# Designing a nanobody against a universal stress protein

The target is a nucleotide-binding UspA family protein from Umezawaea, or possibly one domain of it.

Target sequence: MAEDDRRIVVGVDGTETAAAALRWAVRQSGYTGARLEAVLAWESPATYEWAPDLTDPADVEAAAREVLDKALADVAAPVTRSVVRGNAVRVLLDAARGAELLVLGSQGTDELKGSVGLHCLHHATCPVLVVRG

Starting nanobody: QVQLQESGGGLVQPGGSLRLSCAASGRTSNILFMSWFRQAPGKEREFVATANVRRDKIFYADSVQGRFTVSRDNAKNTVYLQMNSLKPEDTAVYYCAILGEDDDDDPRDYWGQGTQVTVSS

Backbone model:
């Protein structure tokens, strides 16, 4: 019963580095039996490559769901999907509260220094793993 | 490489049963999940059930809980899906899928070609 409440949270944003983080998180969930939650944070108004002309928050949310669905389309494992409006750091930290691990992607040390990943490393209440792309 | 062969699909009346099989061959070490997904026409592929191989745990989608049962034969690297009390909304192509690791510990997804299940009067 207690092991059924274990969770791994992975941040997804449609990039290849997030895809690498997702692959790692799926493997880890297989090893530990933890449930995997994939979280995509979005804000409005915003400029995203996947939603360049969208200004209505409902339309941005629909596009965000499509990004997450596409990222998970071929994943051969159970994954809980969450599309959450808000600042990425706050959304990920809130989702990771009580989780055993938060998994994020990064392209390197310079990207990390001003990134969502660095802020999560400073403030998370669980271990954080940054998967370099 | 892992190769997947599904079998057991067909046409059945509502309330009927079918048993799907998926045999995995080739390099089958380091399998993490053996899963069933399905895709109805015009819809996204959706999760049906999975076996977590390392933890020997089985998970079901809510829509099939209590009607479908997954079992495994570890010696044969085969997973089965027993589908009972079938409904027209269960009509779909059913895919077997395996998530495992290659020699570099990189996750790899392997998918079968699918088997058609049709539930119709």
């Amino acid at each position: 019963m207690a092991e059924d409440d274990r969770r791994i949270v992975v941040g997804v944003d449609g990039t290849e580095t997030a895809a690498a983080a997702l692959r790692w998180a799926v493997r880890q969930s297989g090893y530990t039996g933890a449930r995997l939650e994939a979280v995509l944070a979005w804000e409005s108004p915003a400029t995203y490559e996947w939603a360049p002309d969208l200004t209505d928050p409902a339309d941005v949310e629909a596009a965000a769901r499509e990004v997450l669905d596409k990222a998970l389309a071929d994943v051969a494992a159970p994954v809980t999907r969450s599309v959450v409006r808000g600042n990425a750091v706050r959304v990920l930290l809130d989702a990771a509260r009580g989780a055993e691990l938060l998994v994020l992607g990064s392209q390197g040390t310079d990207e990390l220094k001003g990134s969502v990943g660095l802020h999560c490393l400073h403030h998370a209440t669980c271990p954080v793993l940054v998967v370099r792309g | 490489q892992v190769q997947l062969q599904e079998s057991g699909g067909g046409l059945v009346q509502p309330g009927g049963s079918l048993r799907l099989s998926c045999a995995a061959s080739g390099r089958t070490s380091n399998i993490l999940f053996m899963s069933w997904f399905r895709q109805a026409p015009g819809k996204e592929r959706e999760f049906v059930a999975t076996a977590n191989v390392r933890r020997d745990k089985i998970f079901y989608a809510d829509s099939v809980q209590g009607r479908f049962t997954v079992s495994r034969d570890n010696a044969k690297n085969t997973v089965y899906l027993q589908m009972n009390s079938l409904k027209p909304e269960d009509t779909a192509v059913y895919y077997c899928a395996i998530l495992g690791e290659d020699d570099d510990d990189d996750p790899r997804d392997y998918w079968g070609q699918g088997t058609q299940v049709t539930v119709s009067s």

The site includes a helix carrying target R23, V26, R27, G30 and Y31, a loop running from D74 to P78, and flanking residues such as D4 and R35. Numbering is sequential along each chain, with no antibody scheme applied. Every structure and outcome here is a computational prediction, untested by experiment.

Each round is compared with the baseline, the best design so far, and substitutions carry forward only when they improve on it.

## Round 1: F to H at position 33, N to T at 52, F to Y at 59

Q: What happens when CDR1 and CDR2 change together?

A: The trio is predicted to impair binding. In the baseline, binder F33 rests against target G30, A77 and P78, binder N52 grazes the helix end, and binder F59 meets target R35. The variant cannot be placed reliably, and no single substitution can be blamed.

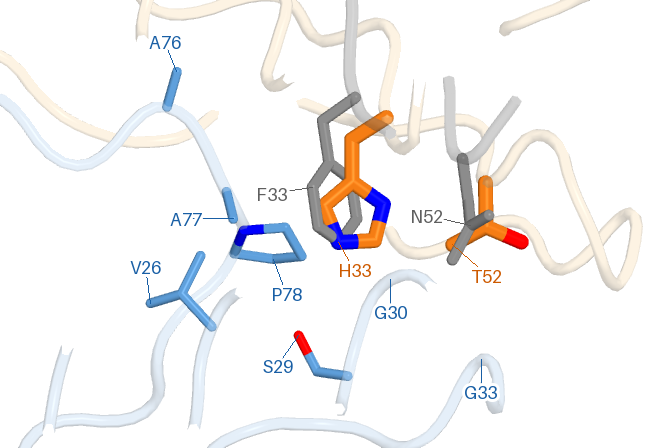
Binder F to H at 33 and N to T at 52 near target G30, A77 and P78, with old side chains gray, new ones orange and target residues blue. These views use one predicted model apiece and draw its polar contacts as dashes; the discussion ignores those that don't recur across predictions.

## Round 2: E to D at position 101

Q: Does the length of this CDR3 acid matter?

A: Shortening it is predicted to be harmless, with no gain. Binder D101 keeps the salt bridge to target R27 and the hydrogen bond to Y31, suggesting that either carboxylate can reach. Binder W111 loses its hydrogen bond to the target D74 backbone.

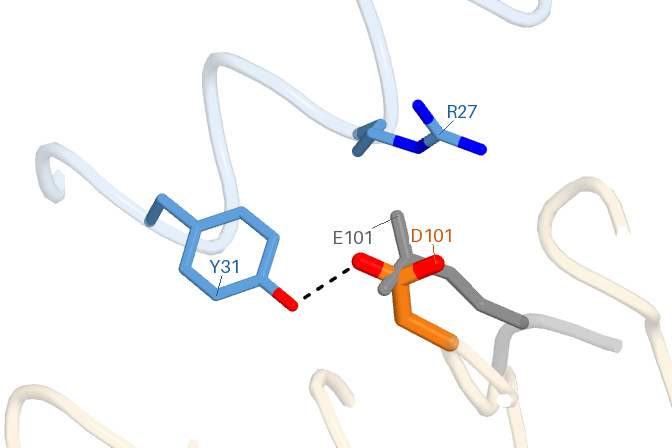
Binder E to D at 101 beside target R27 and Y31.

## Round 3: F to L at position 33, S to A at 35, D to E at 105

Q: How do two smaller CDR1 residues and a longer CDR3 acid fare?

A: This variant is expected to be a much weaker binder. Baseline S35 hydrogen bonds to the target A76 backbone, and the binder's D105 backbone bonds to target R27. Losing a hydroxyl along with the binder's F33 ring may be costly, but there is no dependable pose to inspect.

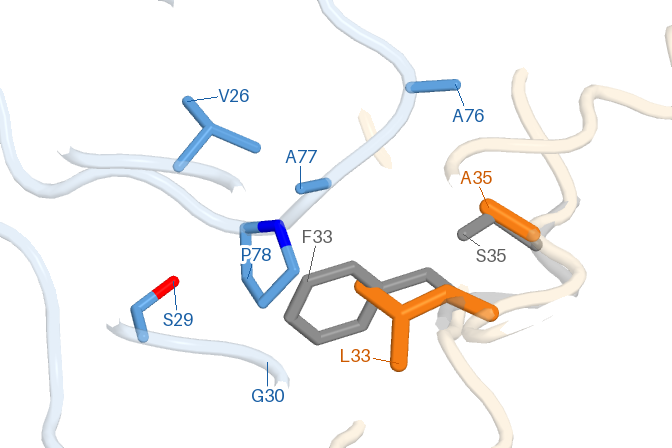
Binder F to L at 33 and S to A at 35, laid onto the earlier pose near target G30, A76 and P78.

## Round 4: F to T at position 33

Q: What does changing this CDR1 aromatic alone do?

A: Threonine is predicted to be harmful, and the nanobody's placement becomes uncertain. A small polar side chain probably cannot span the target's helix and loop as the phenyl ring does.

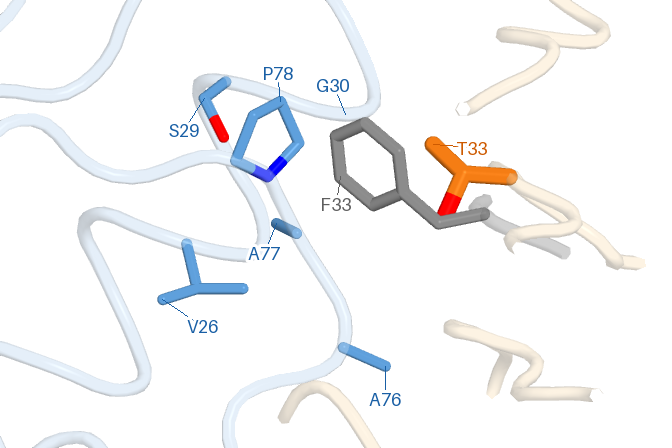
Binder F to T at 33 among target V26, G30, A77 and P78.

## Round 5: D to K at position 109

Q: What follows from reversing this CDR3 charge?

A: Predicted binding hardly moves, so the baseline stays. Binder D109 hydrogen bonds to the target A76 backbone, whereas lysine finds no lasting partner. The salt bridge from binder E101 to target R27 also disappears. The contacts do not explain why these losses are tolerated.

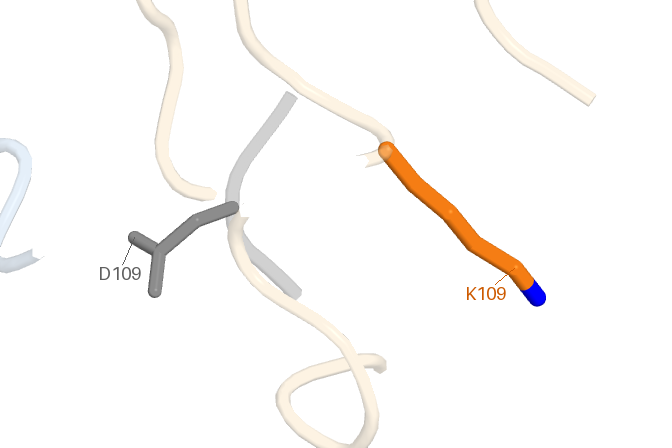
Binder D to K at 109, with the old binder laid onto the new pose and no target residue close enough to draw.

## Round 6: K to G at position 57

Q: What if this CDR2 side chain is removed?

A: Removal is predicted to impair binding greatly, and no reliable pose emerges. Binder K57 forms a salt bridge with target D4, which glycine cannot do. That loss is a likely cause, although added backbone flexibility could contribute.

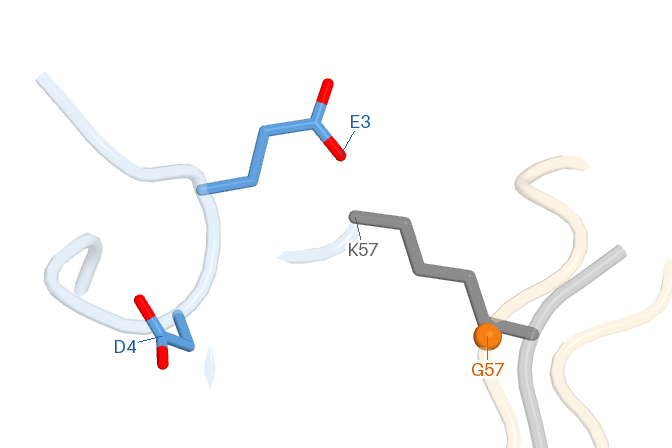
Binder K to G at 57 near target E3 and D4.

## Round 7: I to P at position 31

Q: How does proline fare in CDR1?

A: It is predicted to improve binding and joins the baseline. Neither residue makes steady contact with the target, and binder E101 loses its bonds to target R27 and Y31, so contacts do not explain the gain. Proline may restrain the loop that presents binder L32 and F33.

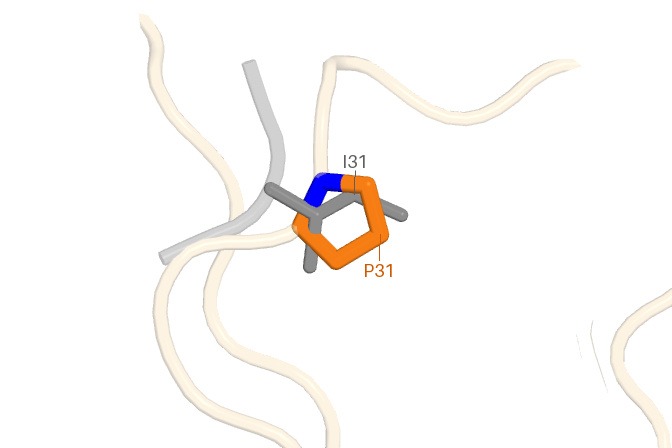
Binder I to P at 31, with no target residue close enough to draw.

## Round 8: R to N at position 55

Q: What does a shorter, neutral residue do here in CDR2?

A: The result is expected to be a weaker binder. Although near the like charge of target R6, binder R55 pairs with target E3, lies along Y31 to G33, and bonds to the T32 backbone. Asparagine only brushes target E3 and G33, which may account for the decline.

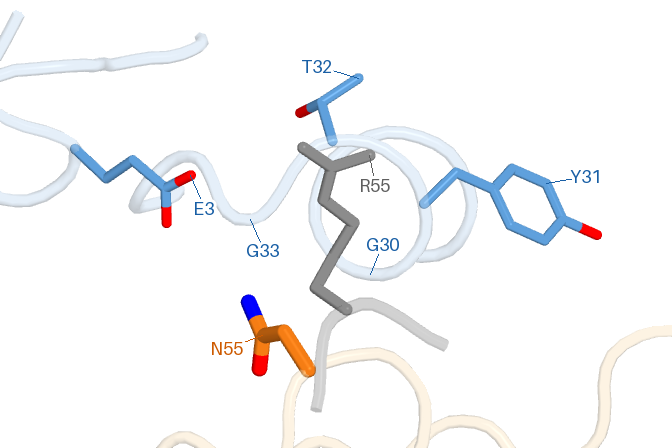
Binder R to N at 55 near target E3, Y31, T32 and G33.

## Round 9: P to L at position 107

Q: What happens when leucine replaces the CDR3 proline?

A: The substitution is predicted to be helpful and is kept. Proline touches target R23, while leucine also reaches R27, plausibly lying against the arginines' nonpolar stems. Binder E101 regains its bonds to target R27 and Y31, and binder N52 gains a hydrogen bond to the target S29 backbone.

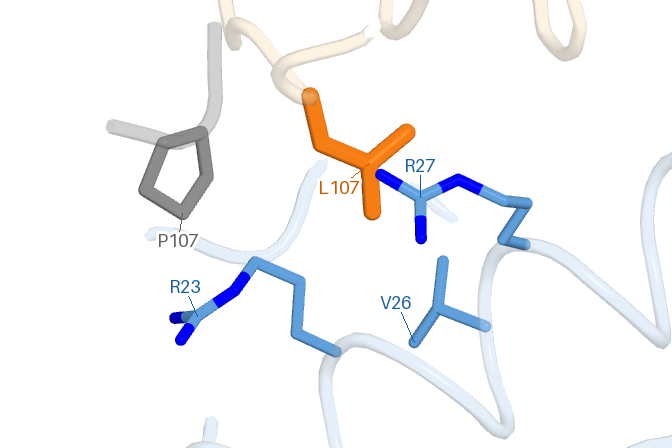
Binder P to L at 107 beside target R23, V26 and R27.

## Round 10: S to I at position 29, L to A at 99, D to N at 109

Q: How do one CDR1 and two CDR3 substitutions combine?

A: Together they are predicted to improve binding greatly, and all three carry forward. Binder position 29 has no steady contact before or after. Binder A99 gives up target V26 but retains A76, while binder N109 keeps the backbone hydrogen bond to target A76 and now lies against D74, V75 and A76.

Binder F33, A97 and W111 gain contacts too. Less bulk and one less negative charge near target D74 may let the surfaces settle closer, but this round cannot divide the credit.

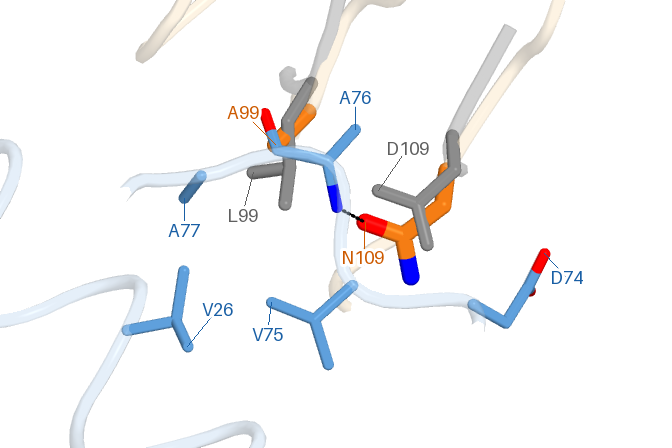
Binder D to N at 109 and L to A at 99 near target V26, D74, V75 and A76.

## Round 11: R to T at position 55

Q: How does threonine compare with this CDR2 arginine?

A: The exchange is predicted to be harmless, and the baseline keeps arginine. Threonine loses the bond to target T32 but still touches G33, which binder K57 now meets as well. Arginine therefore seems dispensable here. The contrast with asparagine could reflect threonine's shape or the changed baseline.

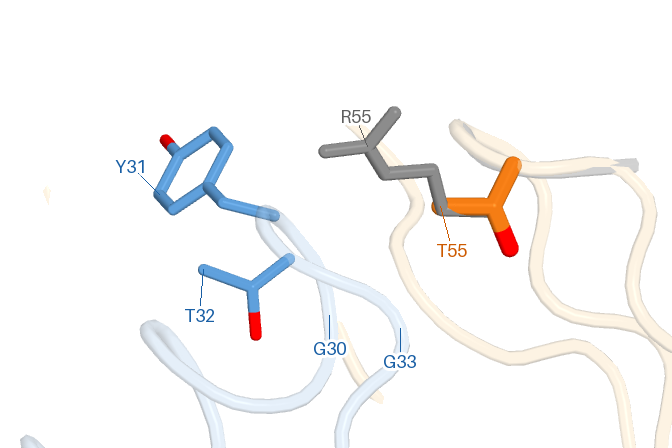
Binder R to T at 55 beside target G30, Y31, T32 and G33.

## Round 12: N to L at position 52, R to V at 55, K to L at 57

Q: What if three polar CDR2 residues become hydrophobic?

A: A far weaker binder is expected. The original residues hydrogen bond to the backbone of target S29, G30 and T32 and form the salt bridge with D4. None of the replacements holds a steady contact, suggesting that this patch needs some polar partners.

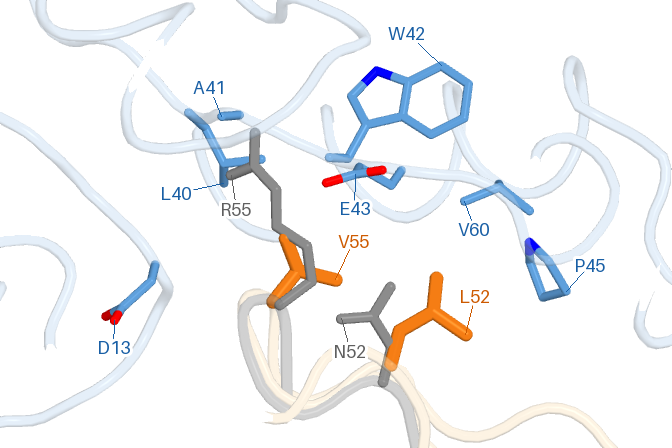
Binder R to V at 55 and N to L at 52, with the old binder laid onto the new pose near target D13, W42 and E43.

## Round 13: F to D at position 33, L to E at 107, N to M at 109

Q: What do two acids and a methionine do across CDR1 and CDR3?

A: They are predicted to be very harmful, leaving no trustworthy pose. Baseline F33 and L107 both touch target V26, and binder N109 lines the target loop. Burying charges against nonpolar surface is probably costly, though the three effects cannot be separated.

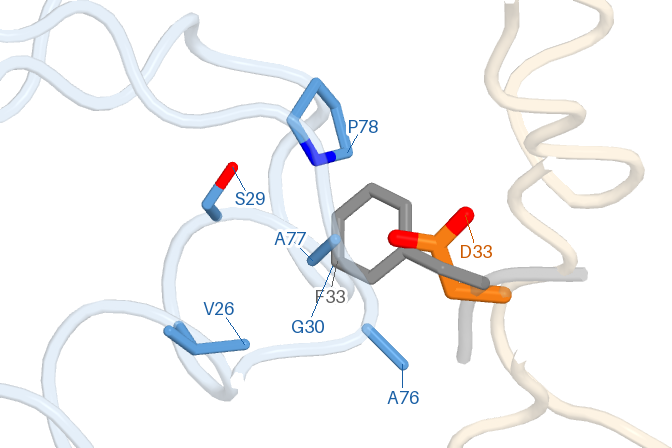
Binder F to D at 33, laid onto the earlier pose near target V26, G30, A77 and P78.

## Round 14: F to Y at position 33, T to W at 50, E to D at 101

Q: How do larger CDR1 and CDR2 residues fare alongside a shorter CDR3 acid?

A: The combination is predicted to impair binding severely. Binder W50 adds target G33 and A77 to threonine's contact with P78, but binder Y33 loses target S29 and P78. Binder D101 loses target R27, and binder A97 and A99 leave target A76. Since the shorter acid alone is tolerated in round 2, crowding by the rings is a reasonable suspicion.

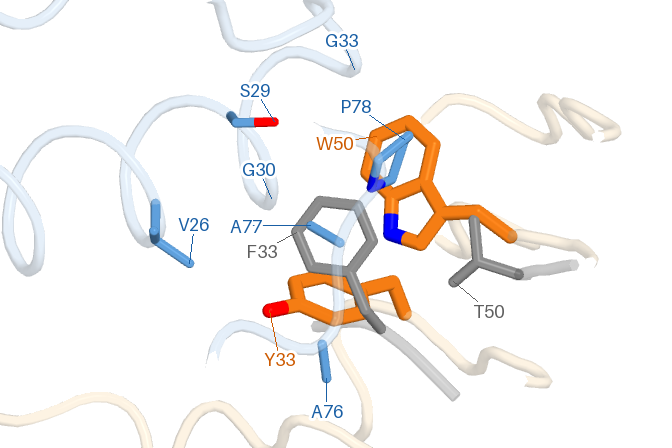
Binder F to Y at 33 and T to W at 50 near target G30, G33, A77 and P78.

## Round 15: A to I at position 99

Q: What happens when bulk returns to this CDR3 position?

A: Isoleucine is predicted to be harmful. It still touches target A76, and binder R45 gains a salt bridge to target D74. However, binder A97, L107 and N109 lose contact with target A76, R27 and D74, respectively. The larger side chain may prop its neighbors away, consistent with round 10.

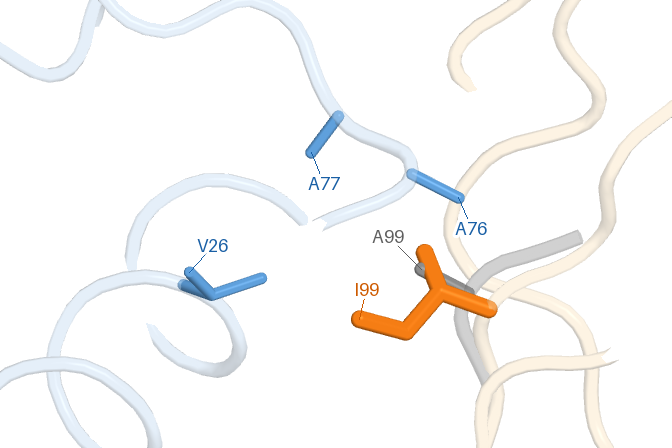
Binder A to I at 99 near target V26, A76 and A77.

## Round 16: L to F at position 32, I to V at 98, E to G at 101

Q: What comes of enlarging a CDR1 residue while trimming two in CDR3?

A: This design is expected to be a much weaker binder. Binder position 32 still touches target R27 and Y31, and binder position 98 remains peripheral. Glycine loses the acid's bonds to both target residues, while binder R55 and D105 lose hydrogen bonds too. The missing carboxylate or a looser CDR3 may be responsible, but neither is tested alone.

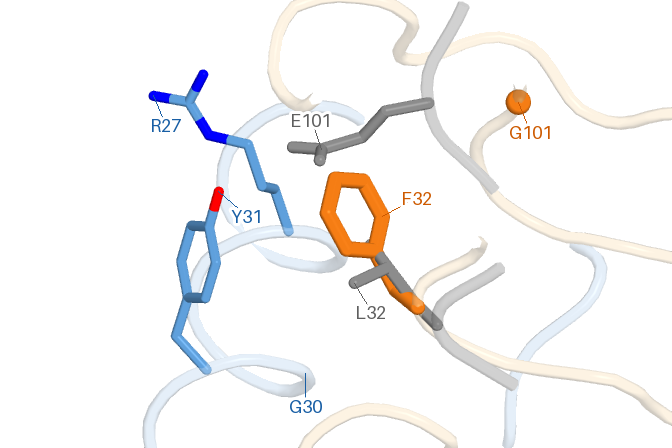
Binder L to F at 32 and E to G at 101 beside target R27, G30 and Y31.

## The resulting design

The best design comes from round 10 and is expected to be a far stronger binder than the start, with a confidently modelled interface. It carries S to I at position 29, I to P at 31, L to A at 99, P to L at 107 and D to N at 109.

Final nanobody: QVQLQESGGGLVQPGGSLRLSCAASGRTINPLFMSWFRQAPGKEREFVATANVRRDKIFYADSVQGRFTVSRDNAKNTVYLQMNSLKPEDTAVYYCAIAGEDDDDDLRNYWGQGTQVTVSS

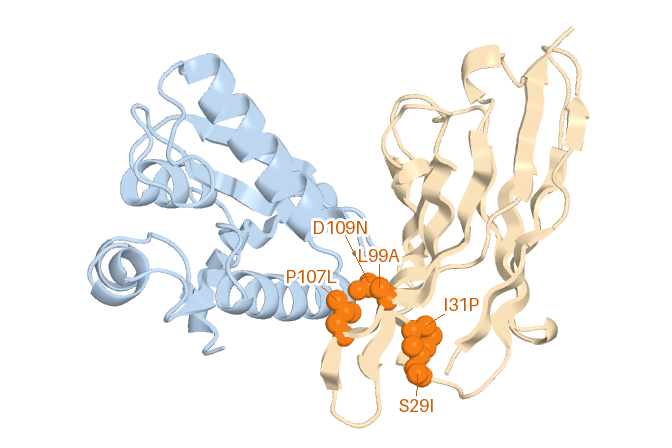
The final complex, with the target pale blue, the binder pale orange and side chains that differ from the start as orange spheres.

## What this target wants

The predictions favor phenylalanine at binder position 33, bridging the target's helix and loop. Against that loop they favor a small residue at binder 99, with binder S35, N109 and W111 supplying hydrogen bonds to the target backbone. Along the helix they favor leucine at binder 107 and accept either acid at 101. Lysine at binder 57 suits target D4, and proline at binder 31 appears to help indirectly.

They disfavor a small polar residue at binder 33, glycine at 57 and isoleucine at 99. Less certainly, because the substitutions come in groups, they argue against acids at binder 33 and 107, extra bulk at 33 and 50, glycine at 101, and making the polar face of CDR2 hydrophobic.